Antibody Fv variants against an Enterococcus DUF1450 protein

The target was a small DUF1450 domain-containing protein from Enterococcus. Its modelled binding site took in the N-terminus, several strands and an acidic turn, combining nonpolar side chains with carboxylates and exposed backbone. All structures were predicted, and every effect on binding was a computational judgment of the modelled interface, not a measurement.

Target sequence: MKPLIEFCEQNLSRQGNILLEDEELKEKADFLITSCLSMCELCGQKLFVMVEGEVIIADTTAELLEKVKSAIREWDEF

Starting Fv, numbered sequentially along each chain: VH: QVQLVQSGAEVKKPGASVKVSCKASGYTFTNFAIHWVRQAPGQGLEWMGYIEPEKGDTKYNEKFKGKATMTSDTSASTAYMELSSLRSDDTAVYYCARGTHLNPSTFFYWGQGTTVTVSS VL: DIVMTQSPSTLSASVGDRVTITCKASQSIGNNLAWYQQKPGKAPKLLISDEHSFLSGVPSRFSGSGSGTEFTLTISSLQPDDFATYFCQQDYSDPLTFGQGTKLEIK

Structure prediction before any mutation:
């Protein structure tokens, strides 16, 4: 199965739809959006996603997208 | 590709034991617990417990304590479940399953299942 | 142990129907419930959790609702691919428990 990218819904609202709409990520990964009932320390300060248990953190959505693409490309199938 | 690949079907006699393997690939094995779920023929799903591979910590459904032993080999990215003193009512499909970071007890990834048949 | 009771046990429906499957917990589980689809000879597939708003690969015709002790899975317009057995699962407390299943049959 494709690797899973997990989003906290509250943090995702700050990112916008850029990662969800990226054609490479849509082809190479699955997405899961989870409601965050309590804020973690990161949610208020940084953008982030989780890729198979690894947290990827950035200050901007553009930086986050590039980091996530880099992580996804390192999966053995490519 | 994230995969959980289980060992093949087993036919055993009552009183024997069986060890089912679940080889994980495509992620860091120690990041997630491996859960075991059984399904007897024509029946629903029963959670048996989990192993956390980083430290080898286990939790068992009380129903399966003494029946099941869960272990892992981190160097092989493989979880194991051994069933002892097999009886005919241990006949089932046994699945390994894994949760997600935010939902660790909601199983997004499943092995293909291992059929264990216990008959005389 | 938290007992999860599904209804109905078997449901016959036609392509295009709106289908509802109910799951009842023996005590409040908040929103800690998931739904799985299982086809013969295959492992279960996660469809919906009350803890997530989206999962890739799950058709939008599947939706879940409920909280506390009563939960529903709704298929808004039944398709041929939806012929399967459906299970609910609580993850509120150990042992994790599943409903007994609902077999959805096409008329």
């Amino acid at each position: 199965m494709k690797p899973l990218i997990e989003f906290c819904e509250q943090n995702l609202s700050r990112q916008g739809n850029i990662l969800l709409e990226d054609e490479e990520l849509k082809e190479k990964a699955d997405f899961l959006i989870t409601s965050c009932l309590s804020m973690c320390e990161l949610c208020g300060q940084k953008l982030f996603v989780m890729v198979e248990g690894e947290v990827i953190i950035a200050d901007t959505t553009a930086e986050l997208l590039e980091k996530v693409k880099s992580a996804i490309r390192e999966w053995d199938e490519f | 590709q994230v995969q959980l690949v289980q060992s093949g079907a087993e036919v055993k006699k009552p009183g024997a034991s069986v060890k089912v393997s679940c080889k994980a690939s495509g992620y860091t094995f120690t990041n997630f617990a491996i859960h075991w779920v059984r399904q007897a023929p024509g029946q629903g799903l029963e959670w048996m417990g989990y192993i956390e591979p980083e430290k080898g910590d286990t939790k068992y459904n009380e129903k399966f304590k003494g029946k099941a032993t869960m272990t892992s080999d981190t160097s092989a990215s493989t979880a194991y479940m051994e069933l002892s003193s097999l009886r005919s009512d241990d006949t089932a499909v046994y699945y390994c399953a894994r949760g997600t970071h935010l939902n660790p007890s909601t199983f997004f990834y499943w092995g293909q299942g291992t059929t264990v048949t216990v008959s005389s | 142990d938290i007992v999860m009771t599904q209804s109905p046990s078997t449901l016959s429906a036609s392509v295009g129907d709106r289908v509802t499957i109910t799951c009842k917990a023996s005590q409040s589980i908040g929103n800690n419930l998931a739904w799985y689809q299982q086809k013969p000879g295959k492992a279960p597939k996660l469809l919906i959790s009350d803890e997530h708003s989206f999962l890739s690969g799950v058709p939008s015709r599947f939706s879940g609702s409920g909280s506390g002790t009563e939960f529903t899975l709704t298929i808004s317009s039944l398709q041929p691919d939806d012929f399967a057995t459906y299970f609910c699962q609580q993850d509120y407390s150990d042992p994790l428990t599943f409903g007994q299943g609902t077999k959805l049959e096409i008329k």

Antibody residues carry a VH or VL label below, and unlabelled residues belong to the target. In the starting model, VH Tyr27, VH Phe32 and VH Arg98 gathered around Glu52 in the turn, while the VH N-terminus lay against Met1. CDR-H3 covered Leu4, Glu6 and Met50, and CDR-L2 paired through its backbone with the stretch from Phe31 to Ser35. This design was the initial lead, and each candidate was built on the current lead and compared with it.

VH N31D was strongly disfavored by the calculation. VH Asn31, in CDR-H1, had formed a hydrogen bond to Glu54, and the mutant could not be placed reliably on the target. Aspartate replaces a hydrogen-bond donor with a negative charge, which was probably repelled by Glu54 and nearby Glu52.

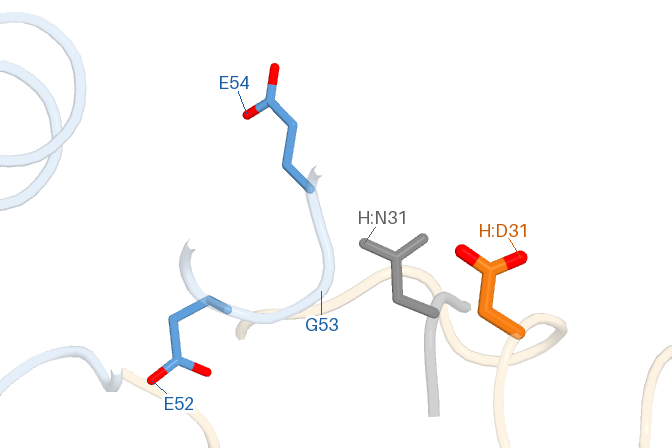
VH N31D, with the old side chain in gray, the new one in orange and target Glu52, Gly53 and Glu54 in blue. In every panel, a dashed line is a polar contact in that particular model; the discussion ignores those that don't recur across predictions.

With VH Y27R + VL F54G, predicted binding was far weaker. VH Tyr27 in CDR-H1 had rested against Glu52, while VL Phe54 in CDR-L2 had contacted Phe31 and Ile33 and paired with the Ile33 backbone. No dependable complex emerged. Removing aromatic contacts from both chains was a plausible cause, but the effects of the mutations could not be separated.

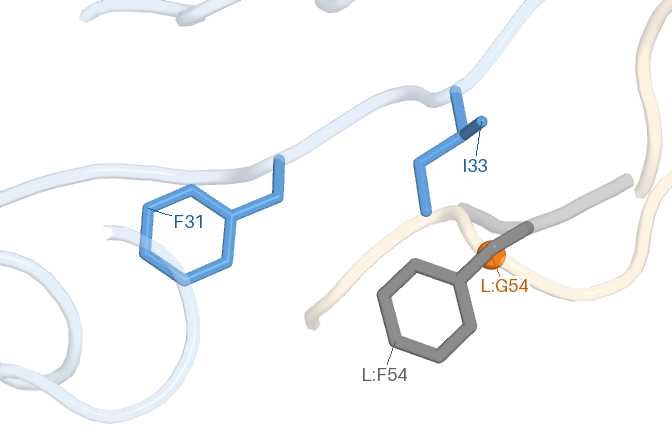
VL F54G beside target Phe31 and Ile33.

VH F108Y was predicted to be advantageous and became the current lead. This CDR-H3 ring lay against Met1 and Leu4 both before and after the mutation, and the added hydroxyl formed a hydrogen bond to Asp30. The gain probably came from reaching a polar partner while preserving the nonpolar contact.

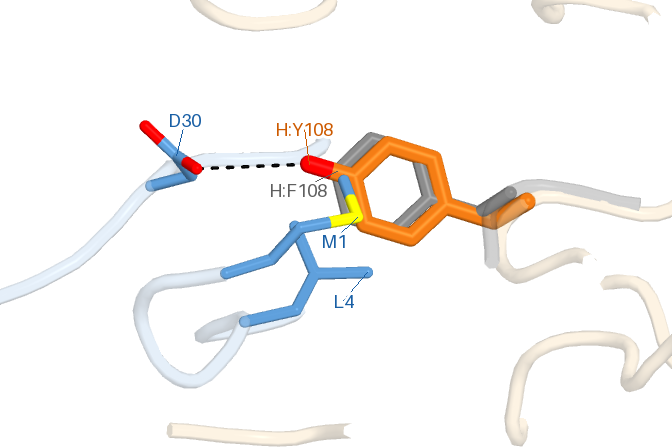
VH F108Y with target Met1, Leu4 and Asp30.

For VL L55W, predicted affinity was much lower. VL Leu55 in CDR-L2 had made a hydrophobic contact with Leu32, and the tryptophan variant gave no trustworthy binding geometry. The indole may have been too bulky for a spot where the loop ran close along the target strand.

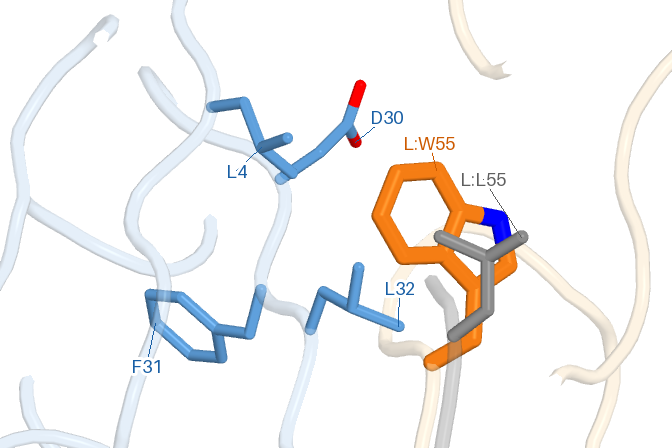
VL L55W near target Leu4, Asp30, Phe31 and Leu32.

The candidate VH N103F + VL S56P was predicted to be severely damaging. In the starting model, VH Asn103 in CDR-H3 had hydrogen-bonded to Thr34, and VL Ser56 in CDR-L2 had touched Asp30 and bonded to the Phe31 backbone through both its main chain and its side chain. The mutant complex was too uncertain to interpret. Phenylalanine cannot replace the amide's hydrogen bond, and proline lacks both a hydroxyl and a backbone NH, so either mutation could have been responsible.

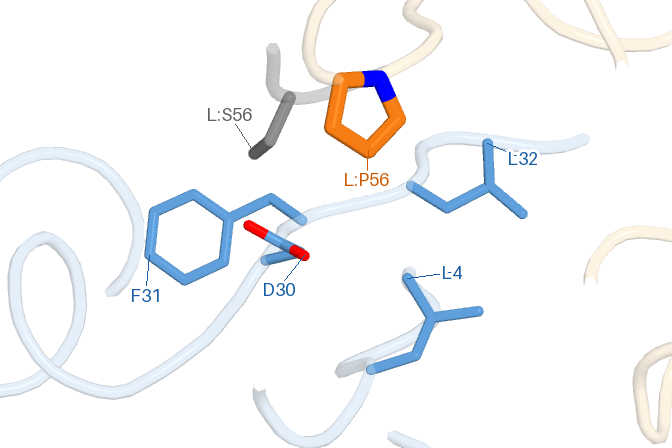
VL S56P with target Leu4, Asp30, Phe31 and Leu32.

VH Y109V gave stronger predicted binding and was carried forward. At the end of CDR-H3, VH Tyr109 had contacted Met1 and Glu52, with hydrogen bonds to Glu52 and the Lys2 backbone. Valine retained only the Met1 contact. Elsewhere, VH Val2 settled against Met1, and VL Ser56 replaced VL Phe54 against Phe31. These contacts did not readily explain an improvement, although the smaller side chain may have eased crowding around the target's N-terminus.

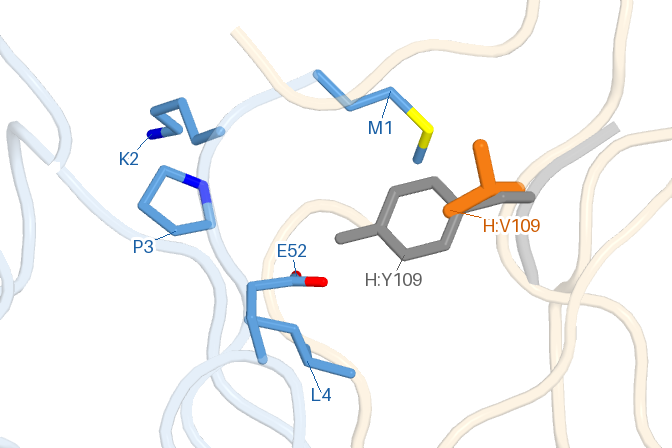
VH Y109V beside target Met1, Lys2, Pro3, Leu4 and Glu52.

VL L55G was disfavored by the calculation. Glycine gave up the Leu32 contact, and neighboring VL Tyr-free position 54, still a phenylalanine, lost its packing and backbone pairing with Ile33. New hydrogen bonds from VL Gly55 to the Phe31 backbone and from VH Tyr108 to the Lys2 backbone apparently did not compensate. Together with the tryptophan result, this suggested that a medium-sized hydrophobic side chain helped seat the loop on the strand.

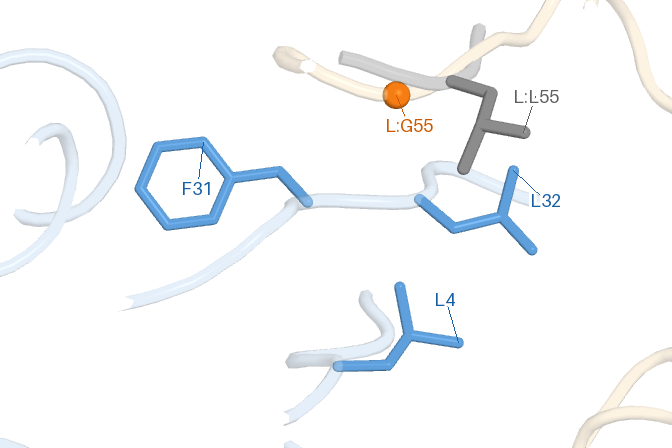
VL L55G with target Leu4, Phe31 and Leu32.

VH R98E + VL S53Q lowered predicted affinity sharply. VH Arg98, at the base of CDR-H3, had formed a salt bridge with Glu52, whereas VL Ser53 in CDR-L2 only grazed Leu32, Ile33 and Thr34 in the current lead. The candidate had no reliable docked arrangement. Charge reversal opposite Glu52 seemed the likelier cause, though this pair alone could not establish it.

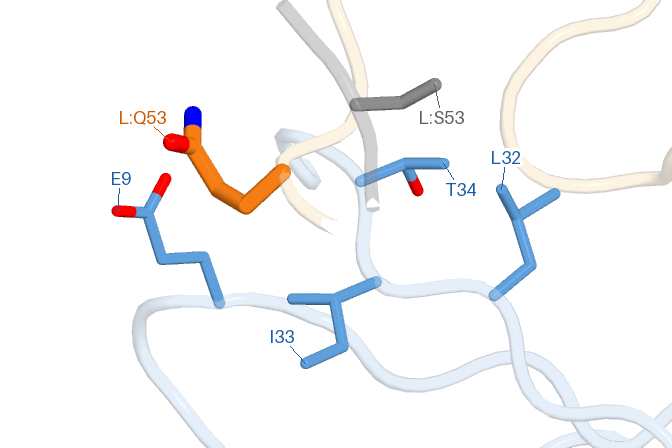
VL S53Q near target Glu9, Leu32, Ile33 and Thr34.

VH R98S alone made predicted binding far weaker, again leaving the position of the Fv uncertain. Serine removed the salt bridge to Glu52 without introducing a negative charge. Loss of the arginine therefore appeared sufficient to disrupt the modelled interface, even without added repulsion.

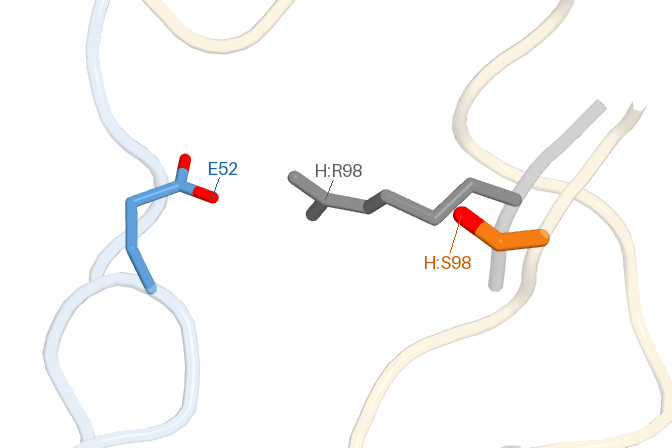
VH R98S opposite target Glu52.

VH H101F + VL F54L was predicted to be tolerated, with no clear gain, and the current lead was retained. In CDR-H3, VH Phe101 preserved the histidine's backbone hydrogen bond to Glu6 and its contact with Met50, and also reached Gly53. VL Leu54 lost the hold on Ile33 and merely brushed Phe31 and Leu32, while VL Ser53 picked up a hydrogen bond to the Ile33 backbone. Among other shifts, VH Val2 met Trp75 and VH Thr100 left Leu32. The gains and losses may have offset each other.

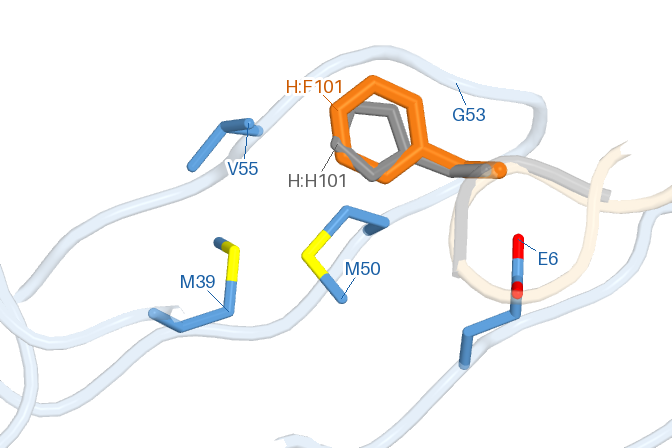
VH H101F with target Glu6, Met39, Met50, Gly53 and Val55.

On its own, VH H101F left predicted affinity essentially unchanged and was not adopted. The ring kept the Glu6 and Met50 interactions of this position and extended to Gly53 and Val55, so wider nonpolar contact was not enough to improve the prediction. Comparison with the preceding candidate also implied that VL F54L had cost little in that setting.

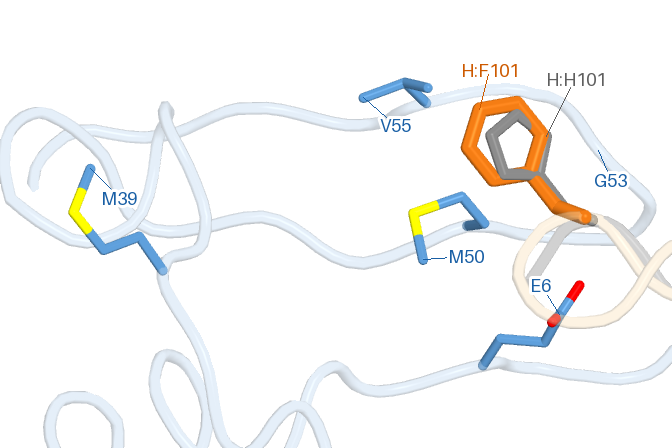
VH H101F among target Glu6, Met39, Met50, Gly53 and Val55.

The calculation heavily disfavored VH F32L. VH Phe32 in CDR-H1 had lain against Glu52 and Gly53, but leucine scarcely reached them, and VH Asn31 lost a hydrogen bond to the Glu52 backbone. Glycine leaves the backbone of a turn exposed, and a flat ring probably covered that surface better than a shorter, branched side chain.

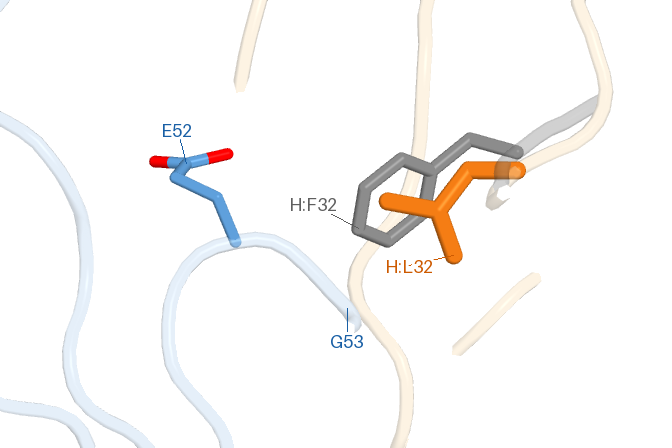
VH F32L beside target Glu52 and Gly53.

With VH G26M + VL H52Y, predicted binding was about the same, and neither mutation was kept. VH Met26 in CDR-H1 retained the glycine's backbone hydrogen bond to Trp75 and added packing against it. In CDR-L2, VL Tyr52 exchanged the histidine's hydrogen bond to Glu9 for contact with Leu32 and Thr34, and VL Ser53 bonded to the Ile33 backbone. The extra packing may simply have balanced the lost polar interaction.

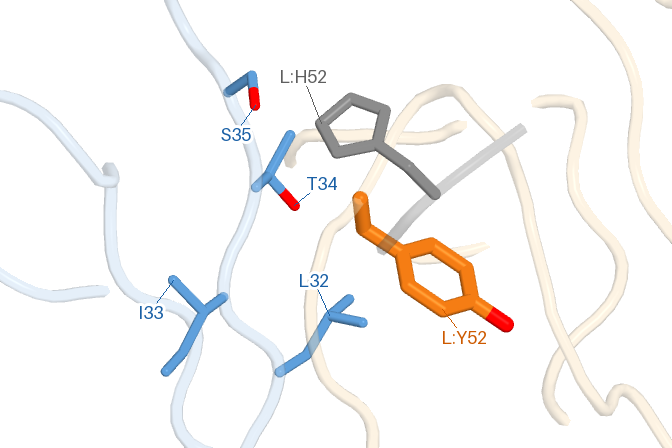
VL H52Y, with the old binder laid onto the new pose, near target Leu32, Ile33, Thr34 and Ser35.

VH F32K was predicted to be highly damaging. Lysine formed a hydrogen bond to the Glu52 backbone, but it made no salt bridge and lost the ring's packing on the turn. VH Tyr27 also came away from Glu52, and VH Asn31 lost its bonds to Glu52 and Glu54. Even beside acidic residues, positive charge seemed a poor substitute for a ring that helped position CDR-H1.

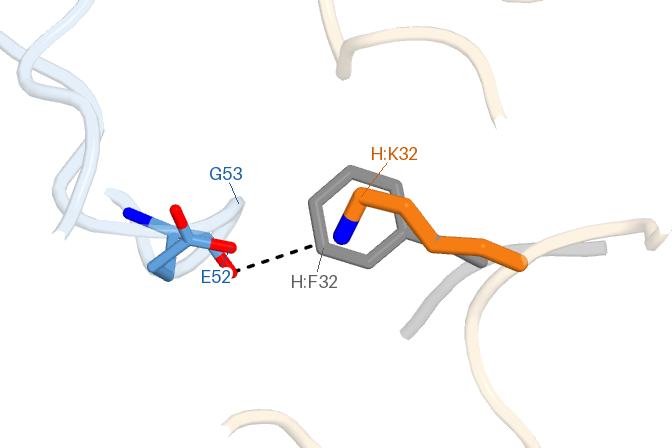
VH F32K with target Glu52 and Gly53.

VH H101Y + VL F54Y was favored by the calculation and became the current lead. VH Tyr101 kept the backbone bond to Glu6 and the Met50 contact while spreading onto Met39, Gly53 and Val55. VL Tyr54 maintained the phenylalanine's packing and backbone pairing with Ile33. Contact with Met39, which VH Phe101 had not made, offered a possible explanation, but neither tyrosine was tested alone and the gain could be assigned only to the pair.

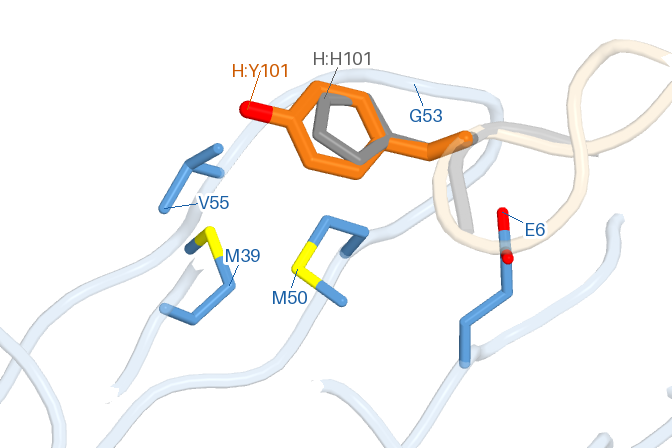
VH H101Y with target Glu6, Met39, Met50, Gly53 and Val55.

For VH N31K + VL S53Y, predicted affinity was far lower. VH Lys31 traded the asparagine's hydrogen bonds to Glu54 and the Glu52 backbone for a salt bridge with Glu54. VL Tyr53, replacing a marginally engaged serine, bonded to Glu9 and the Ile33 backbone and lay against Glu9, Thr34 and Ser35. Its CDR-L2 neighbors gained contacts too, but VH Tyr101 withdrew from Met39 and Val55, and VH Thr100 no longer packed against Glu6. Closer engagement of VL may have displaced CDR-H3, although the contacts did not fully account for so large a decline.

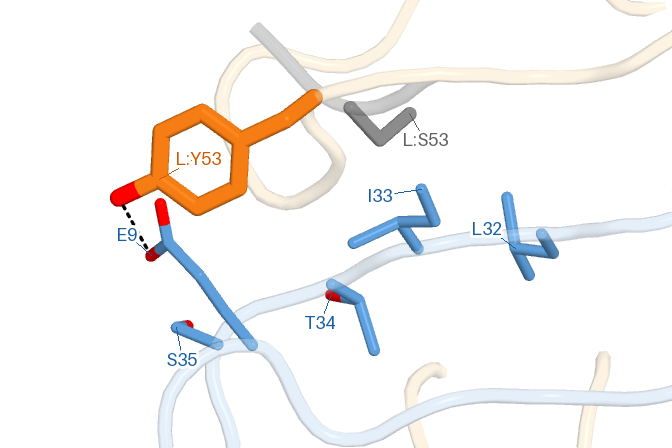
VL S53Y beside target Glu9, Leu32, Ile33, Thr34 and Ser35.

VH F32Y resulted in weaker predicted binding. Tyrosine preserved the packing on Glu52 and Gly53 and added hydrogen bonds to their backbones, while VH Thr100 lost its packing against Glu6. Accommodating the hydroxyl may have shifted the neighboring loop or carried a desolvation cost. The penalty was smaller than with leucine or lysine, consistent with a preference for an unsubstituted aromatic ring.

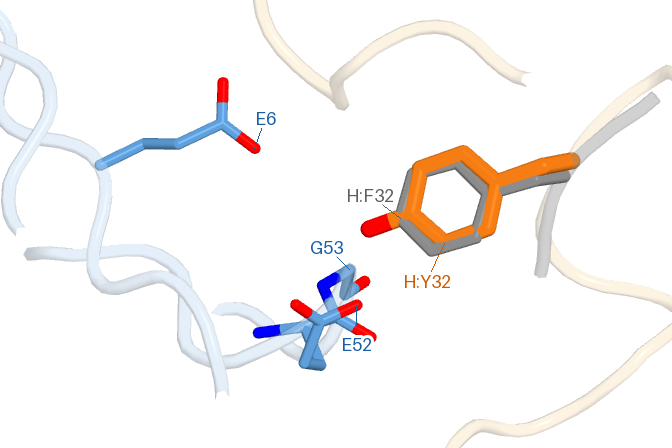
VH F32Y near target Glu6, Glu52 and Gly53.

The best design overall carried VH H101Y + F108Y + Y109V and VL F54Y. Its predicted binding was far stronger than that of the starting Fv, and its interface was modelled with confidence.

Final Fv: VH: QVQLVQSGAEVKKPGASVKVSCKASGYTFTNFAIHWVRQAPGQGLEWMGYIEPEKGDTKYNEKFKGKATMTSDTSASTAYMELSSLRSDDTAVYYCARGTYLNPSTFYVWGQGTTVTVSS VL: DIVMTQSPSTLSASVGDRVTITCKASQSIGNNLAWYQQKPGKAPKLLISDEHSYLSGVPSRFSGSGSGTEFTLTISSLQPDDFATYFCQQDYSDPLTFGQGTKLEIK

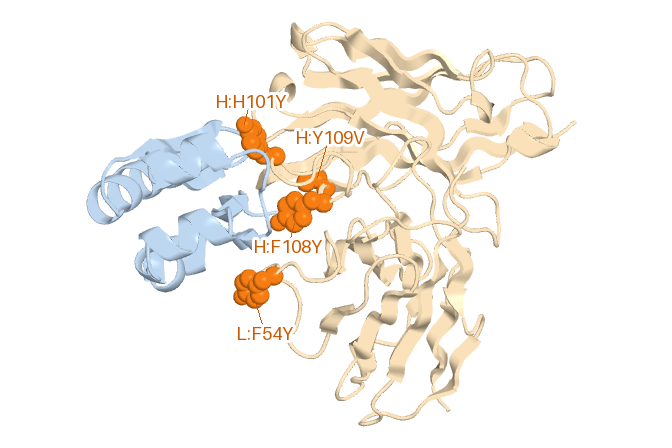
The whole final complex, with the target in pale blue, the Fv in pale orange and side chains that differ from the start as orange spheres.

At the acidic turn, the predictions favored VH Arg98 for its salt bridge to Glu52, VH Phe32 as a flat cover for Glu52 and Gly53, and VH Asn31 as a neutral hydrogen-bonding partner for Glu54. In CDR-H3 they favored VH Tyr108, which joined packing on Met1 and Leu4 to a bond with Asp30, and compact VH Val109 beside Met1. VH Thr100 and the backbones of VH Tyr101 and VH Leu102 held Glu6, with the tyrosine ring covering Met39, Met50 and Val55. That ring was favored in combination with VL Tyr54. Along the target strand, the preferred arrangement paired the CDR-L2 backbone with Phe31 and Ile33 and set medium-sized VL Leu55 against Leu32.

The calculations argued against an acid at VH position 31, removal of VH Arg98, any of the tested replacements for VH Phe32, and either a very large or an absent side chain at VL position 55. Additional contacts alone did not ensure higher predicted affinity, and the favored candidates all preserved the hold of VH Phe32 and VH Arg98 on the turn.